# A nanobody against a bacterial DUF4258 domain-containing protein

Our target was a bacterial DUF4258 domain-containing protein: MPLGKQLKQFRVTIAADNIVAECWRKKFLSRIKQIQALVRNGLYYLTEHADEEAVTDGFDIYDVEQGILTGNIRKIWPKEGKYEVVGSALDGRRIGIVCRLTPGGKVRVITVYEDKPK

The starting nanobody, numbered sequentially along its chain, was: QLQLVESGGGLVQPGGSLRLSCEASGFTDGIYIIGWYRQAPGKQRELVAFIESDGDTKYADSVKGRFTISRDNAKNTVYLQMNSLRPEDTAIYYCAALIVGGGEPRVYWGKGTPVTVSS

The predicted pose of the binder on its target:
Amino acid sequence: MPLGKQLKQFRVTIAADNIVAECWRKKFLSRIKQIQALVRNGLYYLTEHADEEAVTDGFDIYDVEQGILTGNIRKIWPKEGKYEVVGSALDGRRIGIVCRLTPGGKVRVITVYEDKPK
Amino acid sequence: QLQLVESGGGLVQPGGSLRLSCEASGFTDGIYIIGWYRQAPGKQRELVAFIESDGDTKYADSVKGRFTISRDNAKNTVYLQMNSLRPEDTAIYYCAALIVGGGEPRVYWGKGTPVTVSS
């Protein structure tokens, strides 16, 4: 088999895999951008539990907001539609935020904690 | 590591039905999207259906109304119910999952399960 034919076959296979990965990567990036856009527009709230957790770790609502706006999705709970976003709080600490998108078009923050190295 | 194992493929007559299964094992917590692609001989791999972590689904136009994707989270299994099968549905069907965690998102593929629709 000519070398040029093998290289063309290899490139076609890689291109097809890249197209699928790029399509799904765009959808993932769209989700984090959607969450951030809602937060930037004030369309979010903390549950009572999340607010209590934030206070316990010394975070206020501005730390949570900054954490989401600087963050990226680290973990997903597919069964529950939850997203873990990890970013930076205003004081430079890493902050973990677990949230959901509500049917009403808001981000519901369920859990807040300081994300410490293991 | 994530492993995706397909089953349920085979030979079926036009108008028939098959149910494909994709069992996910390993690090399933990072699955953002999971679903099905297919590849007929000499053609590019194409989307069939997928389901997102929040339950939203998407279908290729060519299969809408005939195929249904579903998930059994207790079994970490995704199903593709294929009804009203046509010869043009003949392909190798691949389970695929987009994994998110720690770094750049990555797609994992199963080995595929062949489906032949023929008289």

All the structures and outcomes here were predicted by a model rather than measured, and real binding may differ.

## The loops around the target's Phe28

We began with Tyr32Ile in the binder's CDR1, where the tyrosine lay against the target's Phe28 and Ile76. If this substitution was made, binding was expected to be poorer, so the starting sequence remained our working design. The model could not place the variant reliably, but a short, branched side chain probably covered this nonpolar patch less well than a ring.

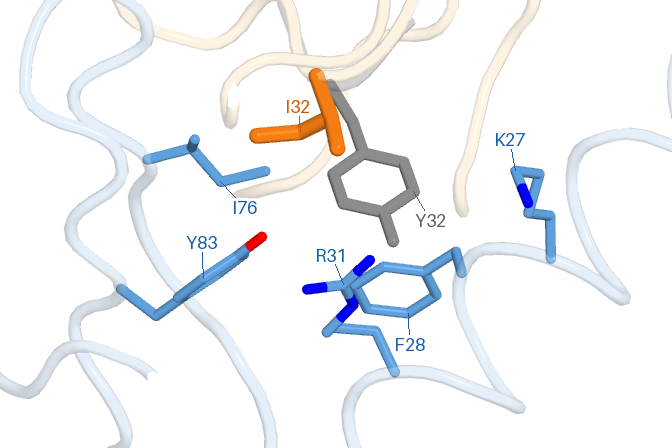
Tyr32Ile is overlaid on the earlier pose, with the old side chain gray, the new one orange, and target residues including Phe28 and Ile76 blue. These views use one predicted model apiece and draw its polar contacts as dashes; the text counts only contacts that most of the models share.

Next came Thr28Ser/Val100Ile. The binder's Thr28, in CDR1, had no lasting contact, while Val100, in CDR3, touched the target's Phe28 and Ile76. After these substitutions, predicted affinity was much lower, and no dependable pose emerged. One extra carbon at position 100 may have crowded the patch, although the serine could also have contributed.

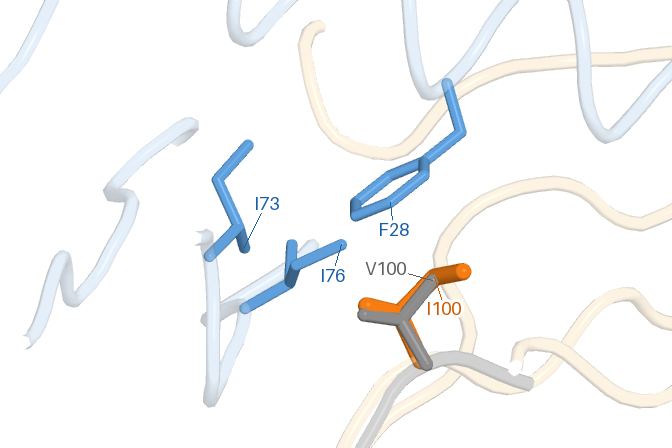
Val100Ile is laid onto the earlier pose beside the target's Phe28, Ile73 and Ile76.

Ala97Ile/Val100Trp enlarged two CDR3 residues: an alanine that grazed the target's Trp24, and the same valine on Phe28 and Ile76. The computed verdict was strongly destabilizing for binding. The variant's position was uncertain, but either larger side chain might have lacked room within the loop or against the target.

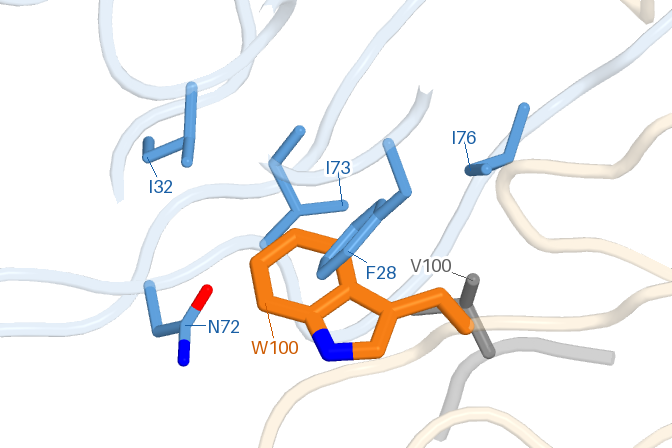
Val100Trp is superimposed on the earlier pose near the target's Phe28, Ile32, Ile73 and Ile76.

Leu98Ile/Val100Asp reshaped a CDR3 leucine that rested on the target's Trp24 and put a charge where the valine met Phe28 and Ile76. As for this pair, modelled binding suffered badly, with no clear pose to inspect. Burying a carboxylate among nonpolar groups is costly, which offered one explanation, though the altered branching at position 98 may also have mattered.

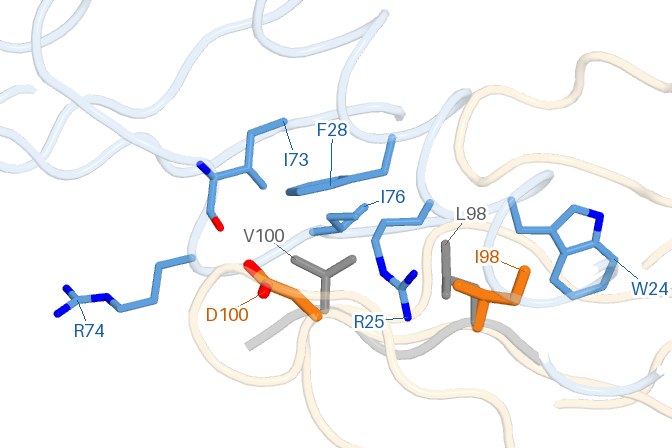
Leu98Ile/Val100Asp is overlaid on the earlier pose with the target's Trp24, Phe28 and Ile76.

Asp54Ile/Pro105Tyr replaced a CDR2 aspartate that had no consistent partner and a CDR3 proline that sat on the target's Phe28. If both were replaced, binding was predicted to be poorer. The model gave no trustworthy contacts. Proline restricts the backbone, so its removal may have loosened CDR3, but that could not be separated from losing the aspartate.

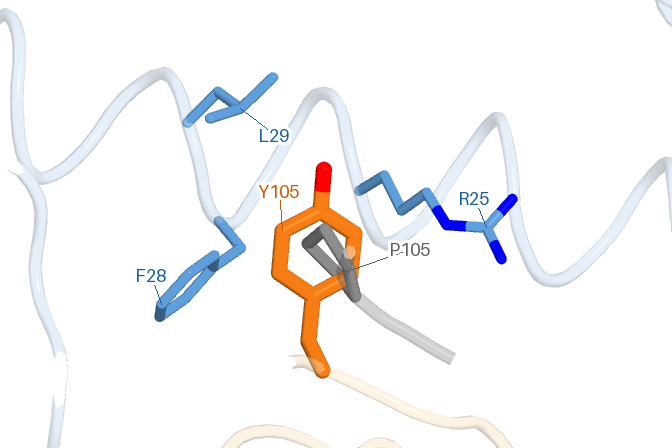
Pro105Tyr is shown with the target's Arg25, Phe28 and Leu29.

Pro105Ile then changed only the proline on the target's Phe28. After this substitution, computed affinity was far lower, and the binder's placement was unresolved. Isoleucine is also nonpolar, so the result suggested that proline's compact ring or backbone restraint mattered more than hydrophobicity alone.

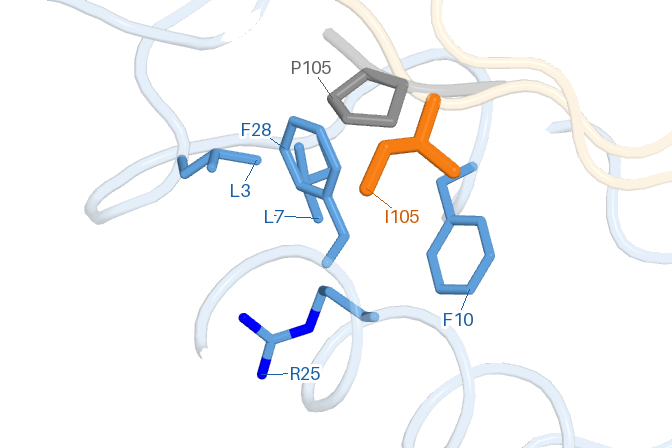
Pro105Ile appears with target residues including Phe10, Arg25 and Phe28.

## The target's Lys27 and the neighboring nonpolar patch

Glu52Leu took us to CDR2, where the glutamate lay along the target's Lys27 and formed a salt bridge with it. The model's verdict was severely destabilizing for binding, and it offered no reliable pose. Leucine could in principle touch the lysine's hydrocarbon stem but could not pair with its charge, so the salt bridge was probably important.

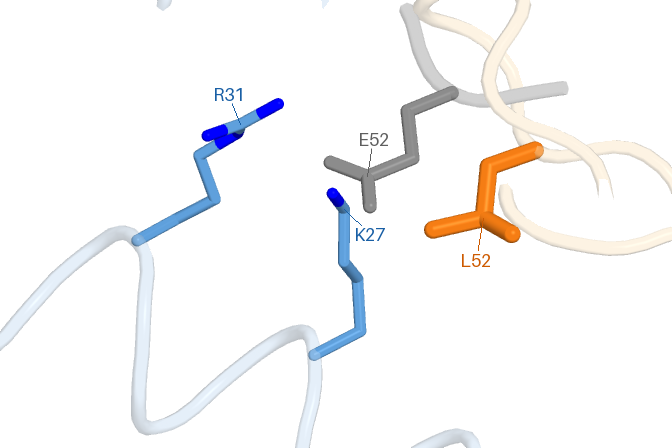
Glu52Leu is shown with the target's Lys27 and Arg31.

Val100Thr returned to the CDR3 valine on the target's Phe28 and Ile76. In this case, predicted binding suffered greatly, and the new contacts could not be established. Threonine has nearly the shape of valine, with a hydroxyl replacing one methyl. The likely lesson was that this spot needed a nonpolar surface as well as a suitable size.

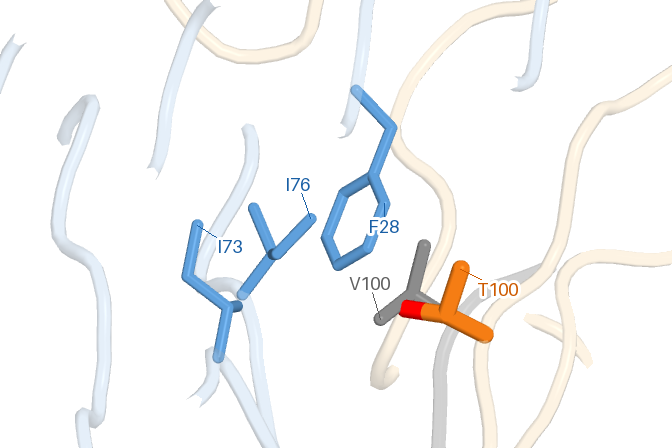
Val100Thr is laid onto the earlier pose beside the target's Phe28, Ile73 and Ile76.

Ile33Leu/Pro105Gln altered a CDR1 isoleucine touching the target's Trp24 and Lys27, along with the proline on Phe28. If these substitutions were made, binding was expected to be much poorer. The model settled on no convincing arrangement. Losing the proline had already been costly by itself, so we could say little about the leucine.

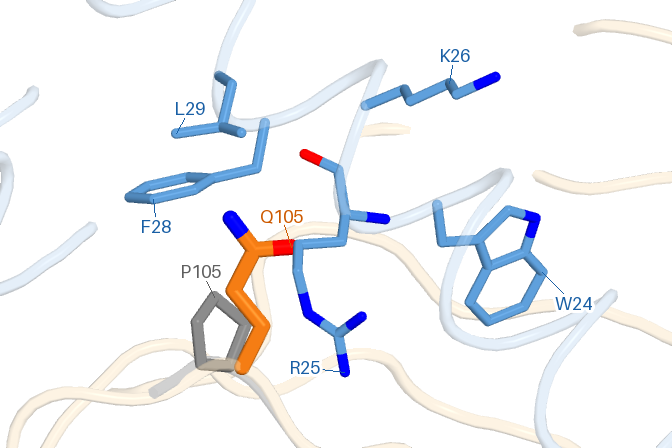
Pro105Gln is superimposed on the earlier pose near the target's Arg25, Phe28 and Leu29.

Tyr32Asp/Ile33Met changed two CDR1 neighbors, the first touching the target's Phe28 and Ile76, the second its Trp24 and Lys27. After this change, modelled affinity was much lower, and the pose was uncertain. Exchanging a ring for a small acid may have removed nonpolar packing, while flexible methionine may have fitted less snugly than isoleucine.

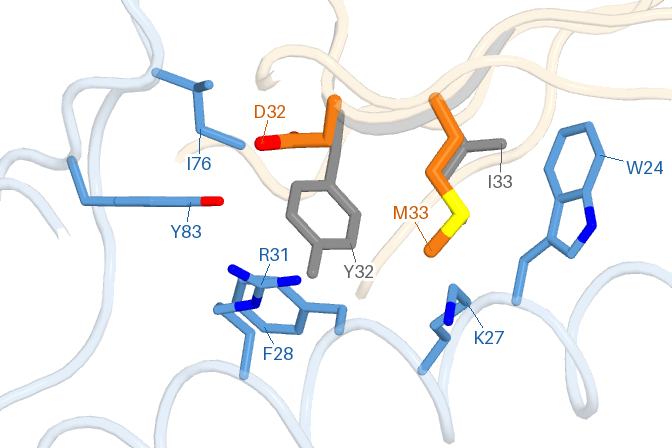
Tyr32Asp/Ile33Met is overlaid on the earlier pose with the target's Trp24, Lys27, Phe28 and Ile76.

Tyr32Phe/Ile99Val removed the hydroxyl from the ring on the target's Phe28 and Ile76, and shortened a CDR3 residue with no persistent target contact. The predicted verdict was stabilizing for binding, and this became the working design.

Phe32 kept both contacts and also reached the target's Arg31, while Val99 still had no regular partner. A fully nonpolar ring may have settled more comfortably into the patch, but the valine could have helped by shaping CDR3. Both substitutions were carried forward.

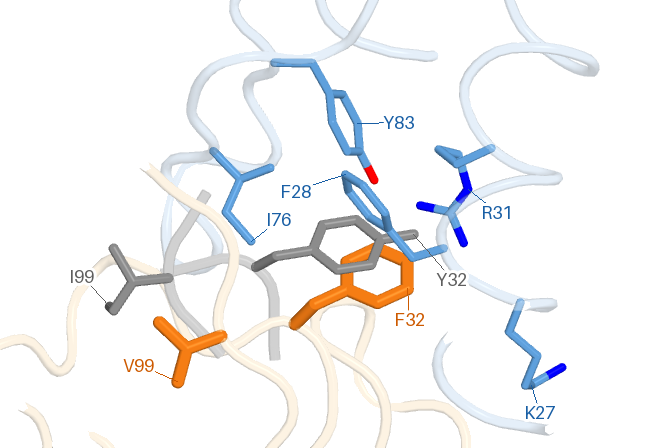
Tyr32Phe/Ile99Val is shown with target residues including Phe28, Arg31 and Ile76.

## Around the target's Trp24 and Arg31

Phe32Glu/Ala96Ile replaced the ring now touching the target's Phe28, Arg31 and Ile76, together with a small CDR3 residue against Trp24. As for these substitutions, computed binding suffered heavily, leaving no credible pose. Glutamate might have paired with the arginine, but any such benefit was apparently outweighed by losing the ring, crowding the tryptophan, or both.

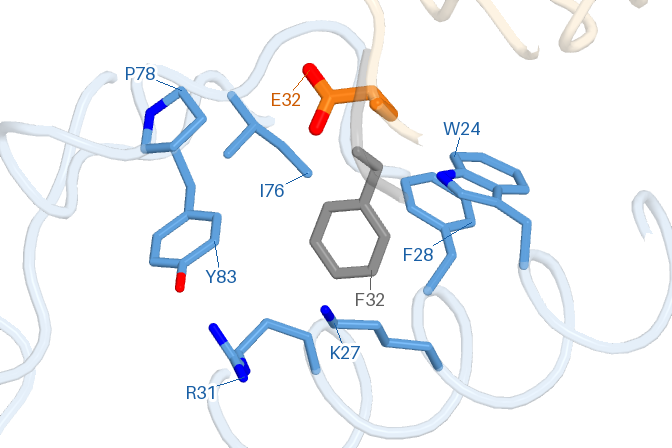
Phe32Glu appears with target residues including Lys27, Phe28, Arg31 and Ile76.

Ile33Phe/Ala96Val enlarged two binder residues that met the target's Trp24, with Ile33 also touching Lys27. If both were enlarged, binding was predicted to be far poorer. The model could not position this variant with confidence. Space around the tryptophan was perhaps already filled, though we could not tell which substitution was responsible.

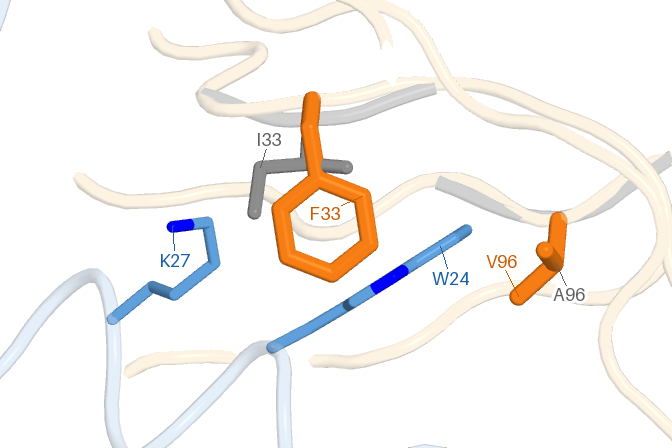
Ile33Phe/Ala96Val is laid onto the earlier pose beside the target's Trp24 and Lys27.

Phe32Tyr/Val100Ile restored the hydroxyl to the ring on the target's Phe28, Arg31 and Ile76, and lengthened the valine on Phe28 and Ile76. After these substitutions, expected affinity was much lower, with no dependable contacts to read. Both variants containing Val100Ile had now fared badly, which suggested a tight space, although neither tested it alone.

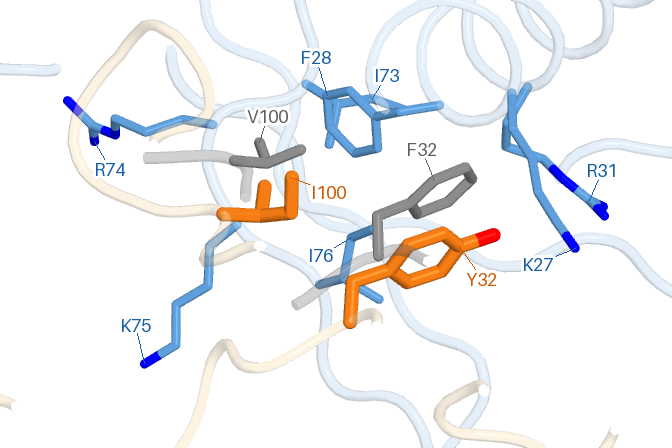
Phe32Tyr/Val100Ile is shown with target residues including Phe28, Arg31 and Ile76.

Ile34Met changed a CDR1 residue that only brushed the target's Trp24. The computed verdict was strongly stabilizing for binding, and the substitution joined the working design.

Methionine itself still hardly touched Trp24, but contacts shifted elsewhere. The binder's Asp54 gained a salt bridge to the target's Arg31, and its framework residue Asn73 lay against the target's Pro78 and hydrogen-bonded to that residue's backbone. Meanwhile, the binder's Tyr37 lost a hydrogen bond to the backbone of the target's Val20, and its Leu47 and Glu52 stopped packing against the target's Trp24 and Lys27, respectively.

Direct contact at position 34 did not explain the gain. This position usually points into the nanobody's core, so methionine may have adjusted how the neighboring loops met the target.

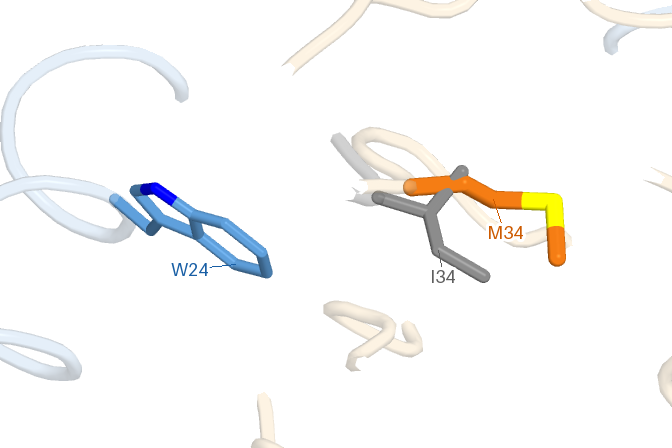
Ile34Met is shown with the target's Trp24.

## Along the target's helix, from Trp24 to Leu29

Gly30Ser/Pro105Met changed a CDR1 glycine that skimmed the target's Ile76 and Pro78, and the CDR3 proline, which rested on Phe28 and made a backbone hydrogen bond with the target's Arg25. For this pair, predicted binding suffered greatly.

Ser30 stayed at the margin, while Met105 touched the target's Arg25, Phe28 and Leu29 without the hydrogen bond. The binder's Glu52 regained its packing on the target's Lys27, but its Asn73 and Ala74 lost their hold on the target's Pro78 and Lys79. Broader contact in one place may have come at the price of shifting the whole binder, and either substitution could have contributed.

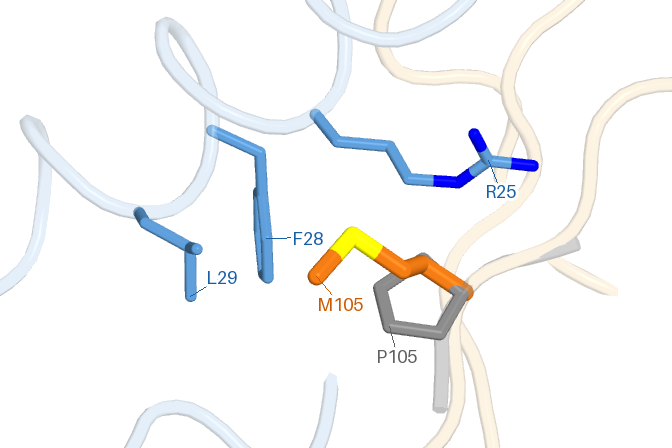
Pro105Met appears beside the target's Arg25, Phe28 and Leu29.

Glu104Ser/Pro105Leu replaced that same proline and the adjacent glutamate, which lay against the target's Arg25 and formed a salt bridge with it. If these substitutions were made, binding was expected to be much poorer. No reliable pose emerged, but removing both the charge and the backbone restraint plausibly weakened CDR3's grip on the helix.

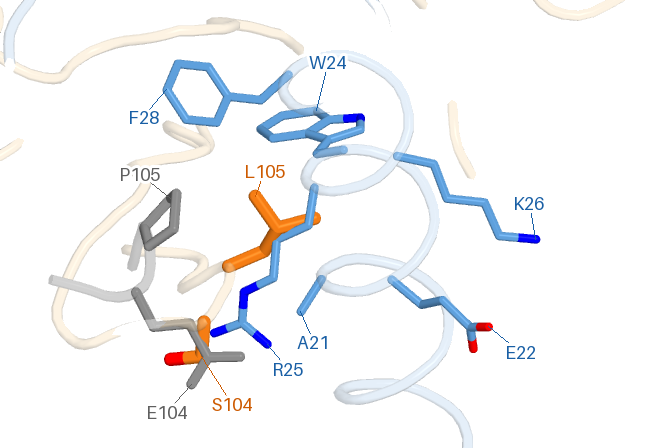
Glu104Ser/Pro105Leu is overlaid on the earlier pose near target residues including Arg25 and Phe28.

Ile33Val trimmed one carbon from the CDR1 residue touching the target's Trp24 and Lys27. After this substitution, modelled affinity was far lower. Val33 kept Trp24 but no longer reached Lys27. The binder's Glu52 resumed packing on that lysine, while its Glu104 stopped packing on the target's Arg25. Isoleucine's reach and shape probably both mattered, a reading consistent with the paired variants that had put leucine, methionine or phenylalanine here.

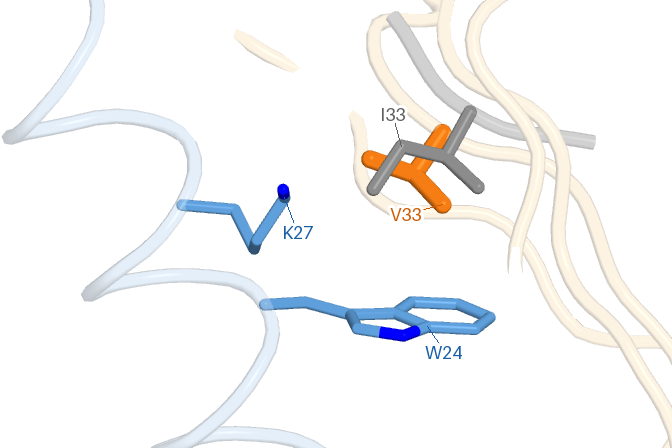
Ile33Val is shown with the target's Trp24 and Lys27.

## The interface as a whole

The best design overall carried Tyr32Phe/Ile34Met/Ile99Val. It was predicted to bind far better than the start, with a confidently modelled interface.

Its sequence was: QLQLVESGGGLVQPGGSLRLSCEASGFTDGIFIMGWYRQAPGKQRELVAFIESDGDTKYADSVKGRFTISRDNAKNTVYLQMNSLRPEDTAIYYCAALVVGGGEPRVYWGKGTPVTVSS

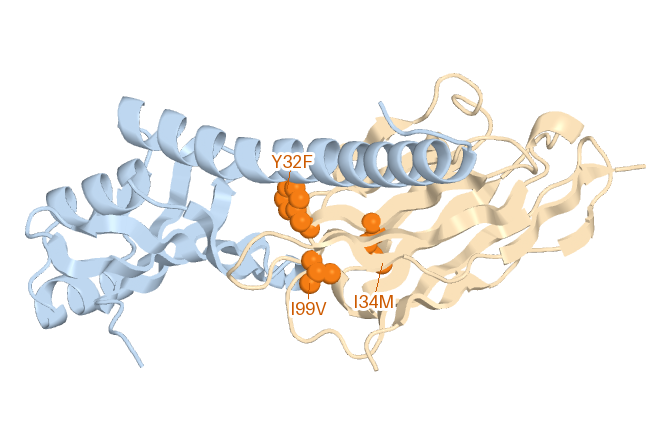
The final complex shows the target in pale blue and the binder in pale orange, with the side chains of Tyr32Phe/Ile34Met/Ile99Val as orange spheres.

So what did this target want from a binder? The predictions favored closely fitted nonpolar side chains around its two helical aromatic residues. Against the target's Phe28 and the nearby strand residue Ile76, that meant an aromatic ring at binder position 32, phenylalanine in the best design, and valine at 100, with proline at 105 also covering Phe28. Around the target's Trp24, it meant isoleucine at 33, accompanied by Ala96, Leu98 and the untested Tyr37 and Phe50. Methionine was favored at 34, probably as support from within.

Around that center, the predictions favored acidic binder residues facing the target's positive charges: Glu52 with Lys27 and Arg31, Asp54 with Arg31, and Glu104 with Arg25. The binder's Asn73 and Ala74 extended the interface to the target's Pro78 and Lys79.

The clearest things to avoid, each tested alone, were leucine in place of the acid at 52, polar threonine at 100, the shorter valine at 33, and isoleucine for the proline at 105. The paired variants added less certain warnings against other replacements of that proline, losing the ring at 32, and adding bulk at 33, 96 or 100.